Designing a minibinder for the SPRED2 WH1 domain

How does a small helical protein hold on to a surface made largely of β-strands? This site on the WH1 domain of human Sprouty-related, EVH1 domain-containing protein 2 (SPRED2) mixes aromatic rings, prolines and aliphatic side chains with polar groups and exposed backbone. A binder has to cover the greasy parts without stranding polar atoms that would otherwise bond to water.

The target sequence is: THPDDDSYIVRVKAVVMTRDDSSGGWFPQEGGGISRVGVCKVMHPEGNGRSGFLIHGERQKDKLVVLECYVRKDLVYTKANPTFHHWKVDNRKFGLTFQSPADARAFDRGVRKAIEDL

The starting binder, 94 residues long, is: MKDLKDLSEEEKYQMAFFAMVYVAEDFKKKDKKSIRRAQRRMKILLKRIGFDVKKDEVYKGFMFFGNGDVDIDEDVDEEELNEILEKALKELKQ

Structure prediction before any mutation:
Amino acid sequence: THPDDDSYIVRVKAVVMTRDDSSGGWFPQEGGGISRVGVCKVMHPEGNGRSGFLIHGERQKDKLVVLECYVRKDLVYTKANPTFHHWKVDNRKFGLTFQSPADARAFDRGVRKAIEDL
Amino acid sequence: MKDLKDLSEEEKYQMAFFAMVYVAEDFKKKDKKSIRRAQRRMKILLKRIGFDVKKDEVYKGFMFFGNGDVDIDEDVDEEELNEILEKALKELKQ
Repeated sequence: THPDDDSYIVRVKAVVMTRDDSSGGWFPQEGGGISRVGVCKVMHPEGNGRSGFLIHGERQKDKLVVLECYVRKDLVYTKANPTFHHWKVDNRKFGLTFQSPADARAFDRGVRKAIEDL
Repeated sequence: MKDLKDLSEEEKYQMAFFAMVYVAEDFKKKDKKSIRRAQRRMKILLKRIGFDVKKDEVYKGFMFFGNGDVDIDEDVDEEELNEILEKALKELKQ
């Protein structure tokens, strides 16, 4: 999915991180690099005309979509430290390392607002 | 290396971020040896940027691998680390 630029409620630079349960750690996603990540308002195909929200990430160097996660009410969000946050939806784990604590806070606010507006 | 000790707190975070990006470029395989090498390089880089890795929680976000508690007894290639810091400084000035 490639949302319109007007649909983002927040967009920041980050490195997408992958959870490795065997080591208990988080690693930069294969391919690496900086991505533009955000929370965007989308029209869910089965949402009966209601909006949904998508956490979406696009790698800067090649524009590849590297992160797609629909926001749900049961999303569990963790601010592990000032520049690293992760969350879980169902059994899927997602992580981001941000360029600054300010960007991390902005992203957290965007996710919280999306959850409120579901 | 040019003057790392004059970095503002915001600049330290940006340096750490870019350093992580460059360390990650060498990180192609998620085997034990490659993970430890990346953790070692990040820990040293963060110390040189000015983080107190024993007290400052930000290192956890840049250590890749949870706690980031790694052995730093092995020698590192100082030229490689200096190159990473120089690239990060270039990014900071853009």

Nothing here has been assayed: every structure and every effect on binding is a model's prediction. A script picks the changes and applies them to the current lead, the best design so far, which at first is the starting binder.

1. How does Y13L alter the interaction between binder and target? It leaves the predicted interaction about the same. The binder's Y13, in helix 2, rests against target T83 and P101, while the shorter leucine reaches only P101. Elsewhere, the backbone at binder E57 and G61 gains hydrogen bonds to target N81, which may offset the loss. The starting binder remains the current lead.

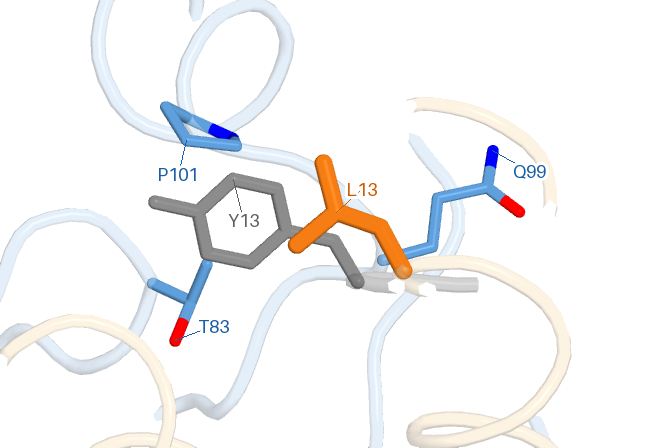
Y13L, with the old side chain in gray, the new one in orange, and target T83, Q99 and P101 in blue. These views use one predicted model apiece and draw its polar contacts as dashes; the text goes by what most predictions agree on, which may be fewer bonds.

2. Is the K30V design a stronger or weaker binder than the current lead? Neither: it is predicted to be about on par. The binder's loop lysine only grazes target T18, F27 and P28, whereas valine settles against the F27 ring. However, binder F27 and I35 lose their hold on that same ring, so this looks like an exchange of nonpolar partners. The change is not kept.

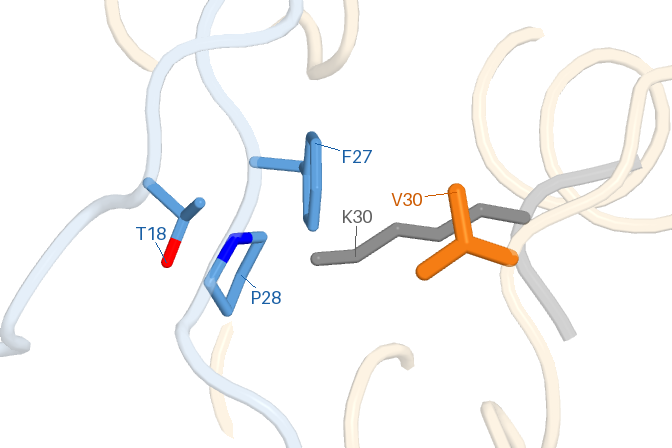
K30V beside target T18, F27 and P28.

3. Is E57N/M63F/L92F positive, negative or null for affinity? Positive, the model predicts. In the binder's long loop, M63 has no steady partner, but F63 lies against target F27 and P28, and a flat aromatic ring suits both phenylalanine and proline. Binder E57 only brushes target N81, while N57 hydrogen-bonds to it through its backbone. Position 92, in helix 4, stays out of the interface. Helix 2 also gains contacts with target P82, Q99 and S100, although binder F65 loses its backbone bond to target W26. The loop changes are plausible causes, but neither is tested alone. This design becomes the current lead.

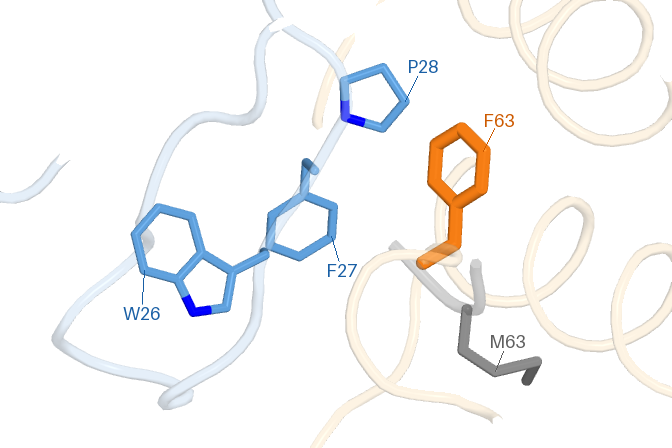
M63F near target W26, F27 and P28, with the old binder laid onto the new pose.

4. Does binding rise after K60E? No, predicted binding stays flat. Lysine and glutamate at this binder loop position both lean on target F84 and make a backbone hydrogen bond to target N81. Neither interaction requires a particular charge, which may be why the reversal is tolerated. Nearby, binder F64 gains contacts while F65 loses some. The current lead stays as it is.

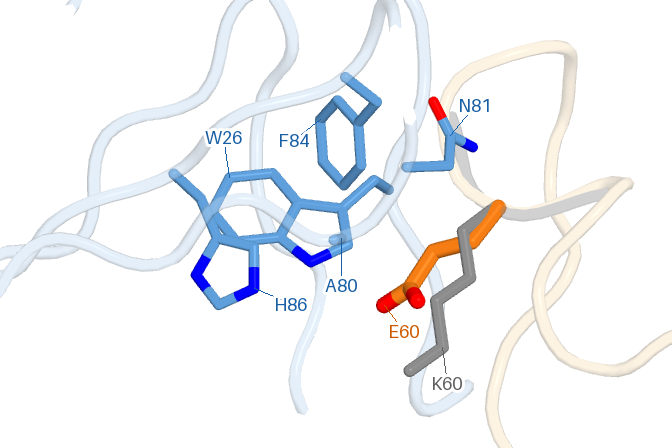
K60E among target W26, A80, N81, F84 and H86.

5. What does E10D/Y22F/K60E do to the interaction? The predicted interaction is slightly enhanced. In helix 2, D10 touches target P101 as E10 does, and position 22 has no steady partner with either ring. E60 stays on target F84, here without the bond to N81. Binder F64 gains a contact with target G25 and a backbone-to-backbone bond with W26, while binder F65 lets go of target S23, G25 and F27. Since K60E alone is neutral, the small gain may come from the other changes or from the combination. All three are carried forward.

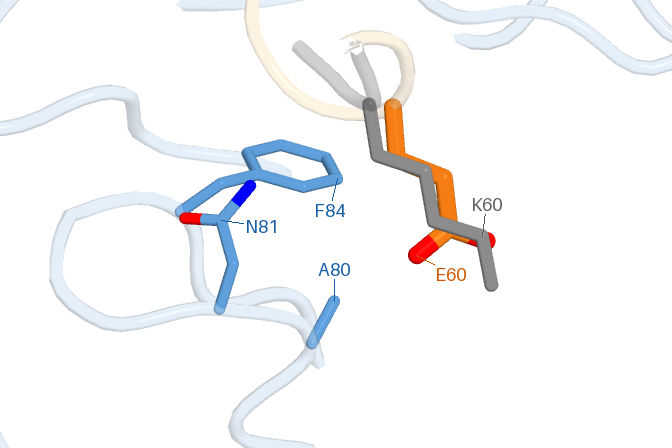
K60E beside target A80, N81 and F84.

6. Does F27M/R36K/E91K make a stronger or weaker binder? Neither, by the model's estimate. The binder's F27, in a loop, meets the target's own F27, and methionine gives up that ring-to-ring contact. Binder K30 gains a hydrogen bond to the backbone of target P28, perhaps compensating. Positions 36 and 91, in helices 3 and 4, have no lasting target contact before or after. None of these changes is kept.

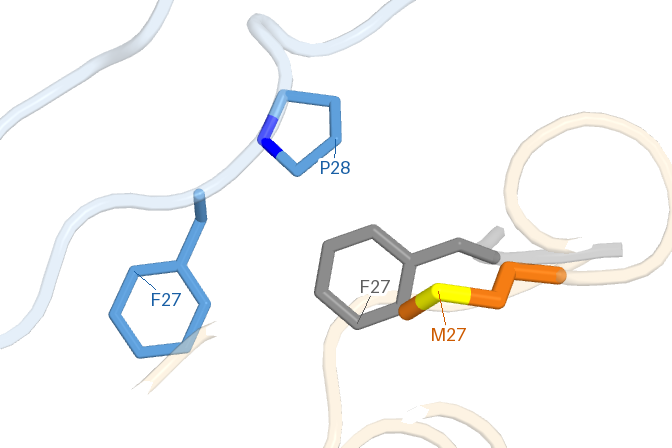
The binder's F27M change next to target F27 and P28.

7. How does R41K rate for affinity: positive, negative or null? Slightly positive, according to the prediction. This swap in the binder's helix 3 keeps the positive charge while replacing a guanidinium group with an amine. Neither side chain engages the target steadily, so the contacts do not explain the gain. This design becomes the current lead.

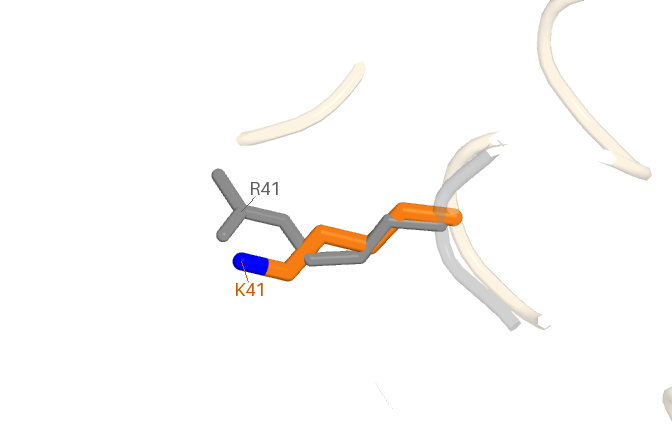
R41K, with no target residue close enough to be drawn.

8. Does binding increase with K28S/R36K/N82D? No, it is expected to stay level. Binder loop residue 28 only skims target E30 as either lysine or serine, so there is no firm salt bridge to lose. The neighboring K29 gains a backbone hydrogen bond to that glutamate, while binder positions 36 and 82, in helices 3 and 4, remain outside the interface. The changes are dropped.

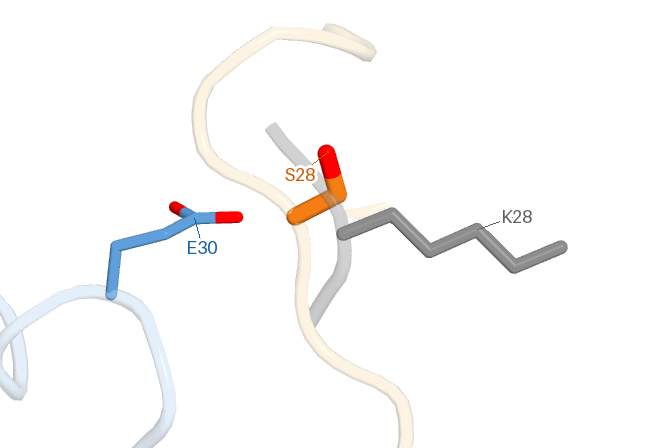
K28S near target E30.

9. Is F27M/K28S/N82D stronger or weaker than the current lead? Weaker, the model predicts. Binder M27 again fails to hold target F27, S28 loses even the faint touch on target E30, and position 82 still has no partner. Binder K30 moves onto target F27 and bonds to the backbone of P28. Losing the aromatic pair may contribute, but each of these changes is tolerated in design 6 or 8, and the contacts do not clearly explain why this combination does worse. The current lead stands.

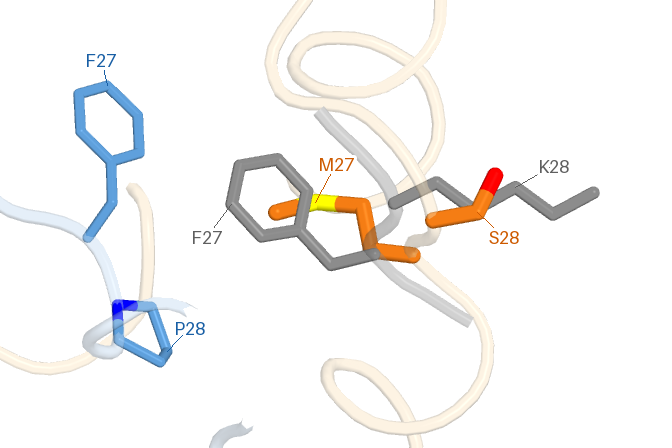
The binder's F27M and K28S changes with target F27 and P28.

10. Is the effect of E25L/K28N/K33E on affinity positive, negative or null? Most likely null, going by the model. Binder positions 25, in helix 2, and 33, in helix 3, have no stable target contact in either form, and N28 loses only lysine's marginal approach to target E30. The new leucine covers no target surface, which may be why its added hydrophobicity brings nothing. The design is set aside.

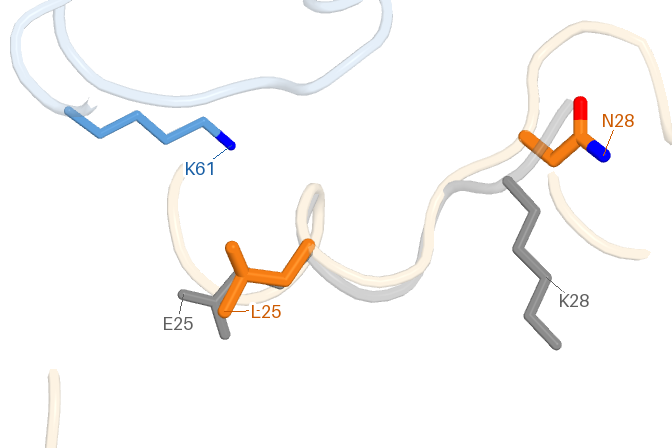
K28N and E25L with target K61.

11. Does binding go up after F18L? No, predicted binding probably falls. The binder's F18, in helix 2, lies against target Q99, while leucine finds no steady partner. Binder D10, Q14 and M20 also lose their contacts with target P101, S100 and M17, respectively. The larger, flatter ring may therefore help seat the helix as a whole. F18 stays.

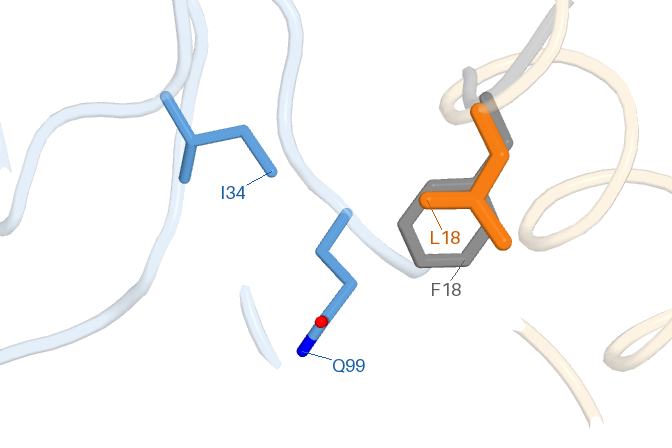
F18L beside target I34 and Q99.

12. How does Y13L/F17L/E60F affect the interaction? The predicted interaction is greatly diminished. Binder F17, in helix 2, nestles among target A14, V15, I34, T97, F98 and Q99, and leucine no longer reaches A14 or F98. Binder Y13 spans target P82, T83 and P101, whereas L13 makes only glancing contacts. In the current lead, E60 touches target F84 and has the backbone bond to N81; F60 leaves both for target T97, and the whole binder shifts. Shrinking two rings on the same helical face plausibly unseats it, but Y13L alone is neutral in the starting binder, and no single change can be blamed. None is kept.

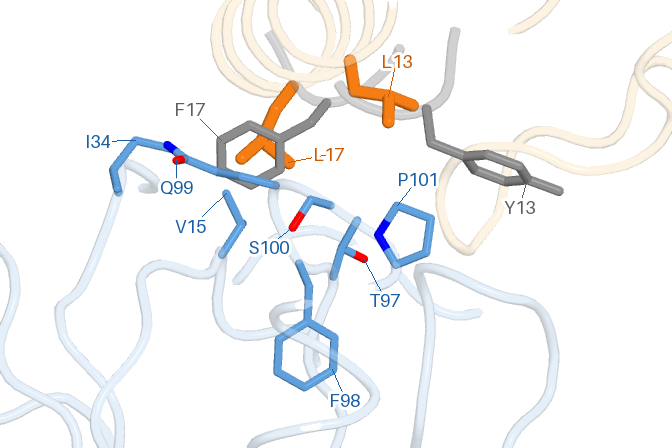
F17L and Y13L with target V15, I34, T97, F98, Q99, S100 and P101.

13. Is the D10R/Q14D/E60M design a stronger or weaker binder? Far weaker, in the prediction. On helix 2, binder residue 10 moves from target P101 to S100, and residue 14 trades its contact with S100 for a hydrogen bond to Q99. M60 leaves target N81 and F84 and bonds to T83 through its backbone. Binder Y13, F17 and F18 lose touch with target P82, T97 and Q99, respectively. The new hydrogen bonds apparently cannot make up for the disturbed aromatic packing, whichever change causes it. The current lead is retained.

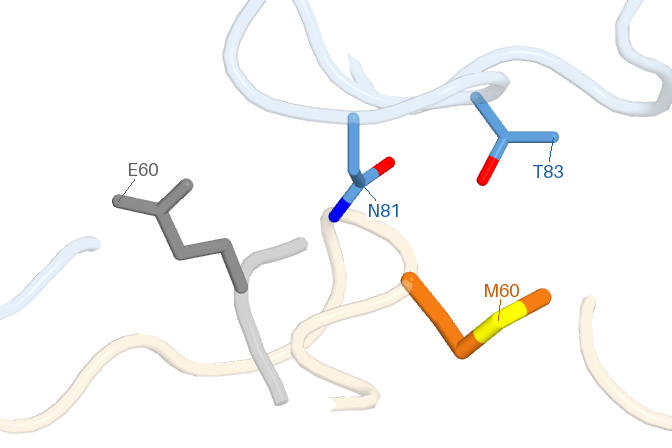
E60M near target N81 and T83, with the old binder laid onto the new pose.

14. Does Y59G count as positive, negative or null for affinity? Null, as far as the model can tell. Although Y59 sits in the binder's long loop among interface residues, it has no steady target contact, and neither does glycine. Elsewhere, binder F18 picks up target I34 and binder E60 picks up target W26, while binder D10 slips off target P101. This ring seems dispensable for binding, but removing it offers no gain, so Y59 stays.

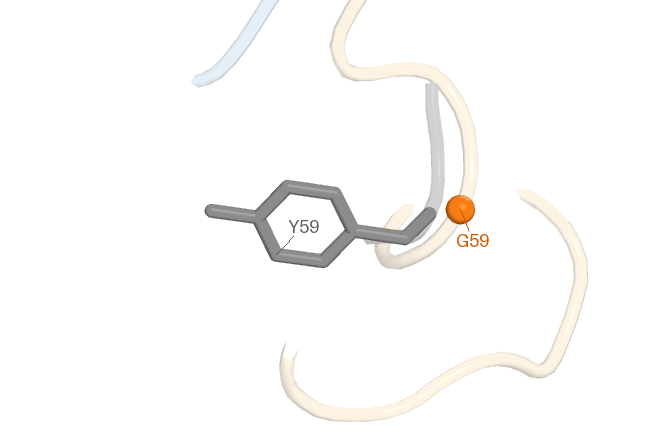
Y59G, with no target residue near enough to be shown.

15. Does binding rise with F17H/N57M/V58N? No, it is predicted to fall sharply. Binder H17 keeps much of phenylalanine's footprint and adds a hydrogen bond to the backbone of target F98, but loses target I34 and T97. In the loop, M57 gives up the hydrogen bonds to target A80 and N81, and N58 takes them over. Binder E60 gains a salt bridge to target R19, while Q14, F18 and M20 on helix 2 all lose contacts. A smaller, polar ring may suit the largely nonpolar patch poorly, though the rearranged loop could also be responsible. The changes are discarded.

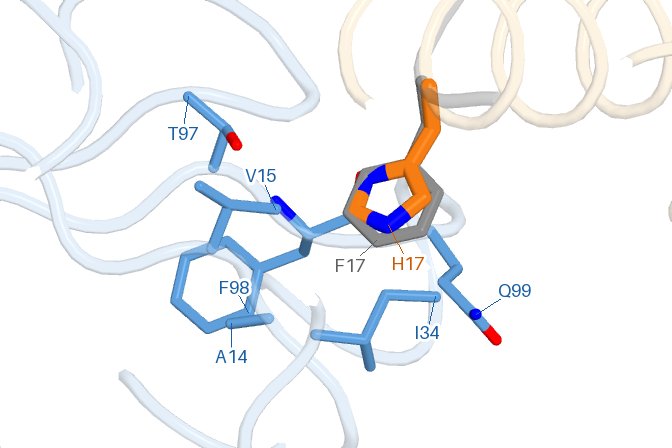
F17H among target A14, V15, I34, T97, F98 and Q99.

16. How does K47E alter the interaction? It leaves the computed interaction essentially unaltered. This position in the binder's helix 3 has no steady target partner with either charge. Contacts elsewhere mostly change hands: binder K30 replaces I35 on target F27, and binder F64 replaces F63 on target P28. Binder F65 also gains a backbone bond to target W26. The change is not carried forward.

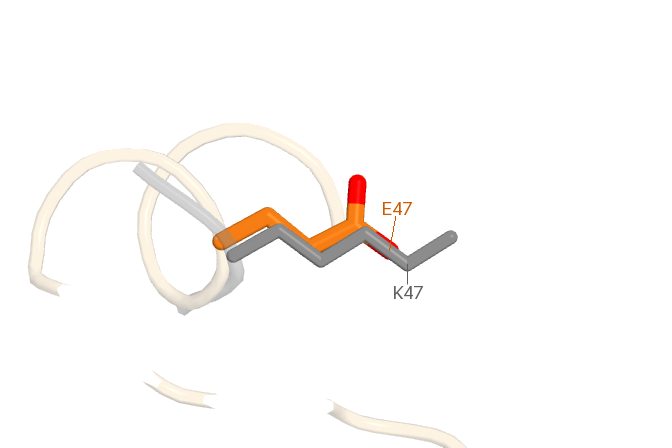
K47E, with no target residue within drawing range.

The best overall is design 7, which is predicted to bind far better than the starting binder.

Its sequence is: MKDLKDLSEDEKYQMAFFAMVFVAEDFKKKDKKSIRRAQRKMKILLKRIGFDVKKDNVYEGFFFFGNGDVDIDEDVDEEELNEILEKALKEFKQ

It carries E10D/Y22F/R41K/E57N/K60E/M63F/L92F, and its interface is modelled with confidence.

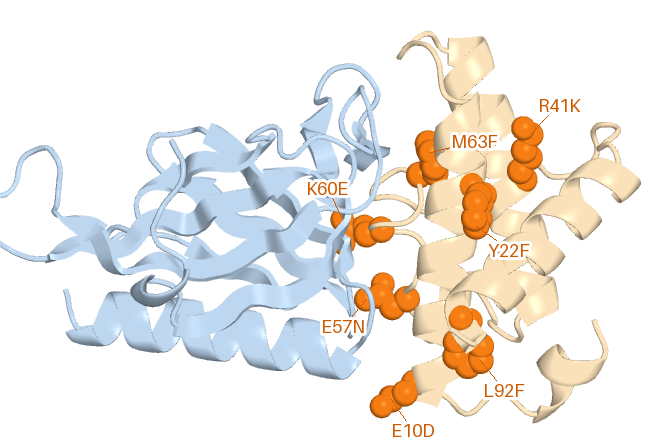
The whole final complex, with the target in pale blue, the binder in pale orange, and side chains that differ from the start as orange spheres.

So what does this target want? The predictions favor a helix with an aromatic, nonpolar face. At its center, binder F17 covers the patch around target A14, V15, I34 and F98. Binder F18 on target Q99 is probably better than leucine, and binder Y13 reaches target P82, T83 and P101, although leucine is tolerated there in the starting binder. The nonpolar M20, V21 and A24 extend this face across target V15, M17, I34 and P28.

The predictions also favor a loop that combines backbone hydrogen bonds with aromatic packing. Binder N57 bonds to target A80 and N81, binder G61 and F62 meet target T97, and binder F63 and F65 gather around target F27 together with the binder's F27 and I35. Binder position 60, against target F84, accepts either lysine or glutamate.

The changes to avoid are smaller or more polar residues at binder position 17 and hydrophobic ones at position 60. Every large predicted loss includes at least one of these, though always alongside other changes. Reversing charges outside the interface does little, and new hydrogen bonds appear to be a poor trade when the helix loses its close packing.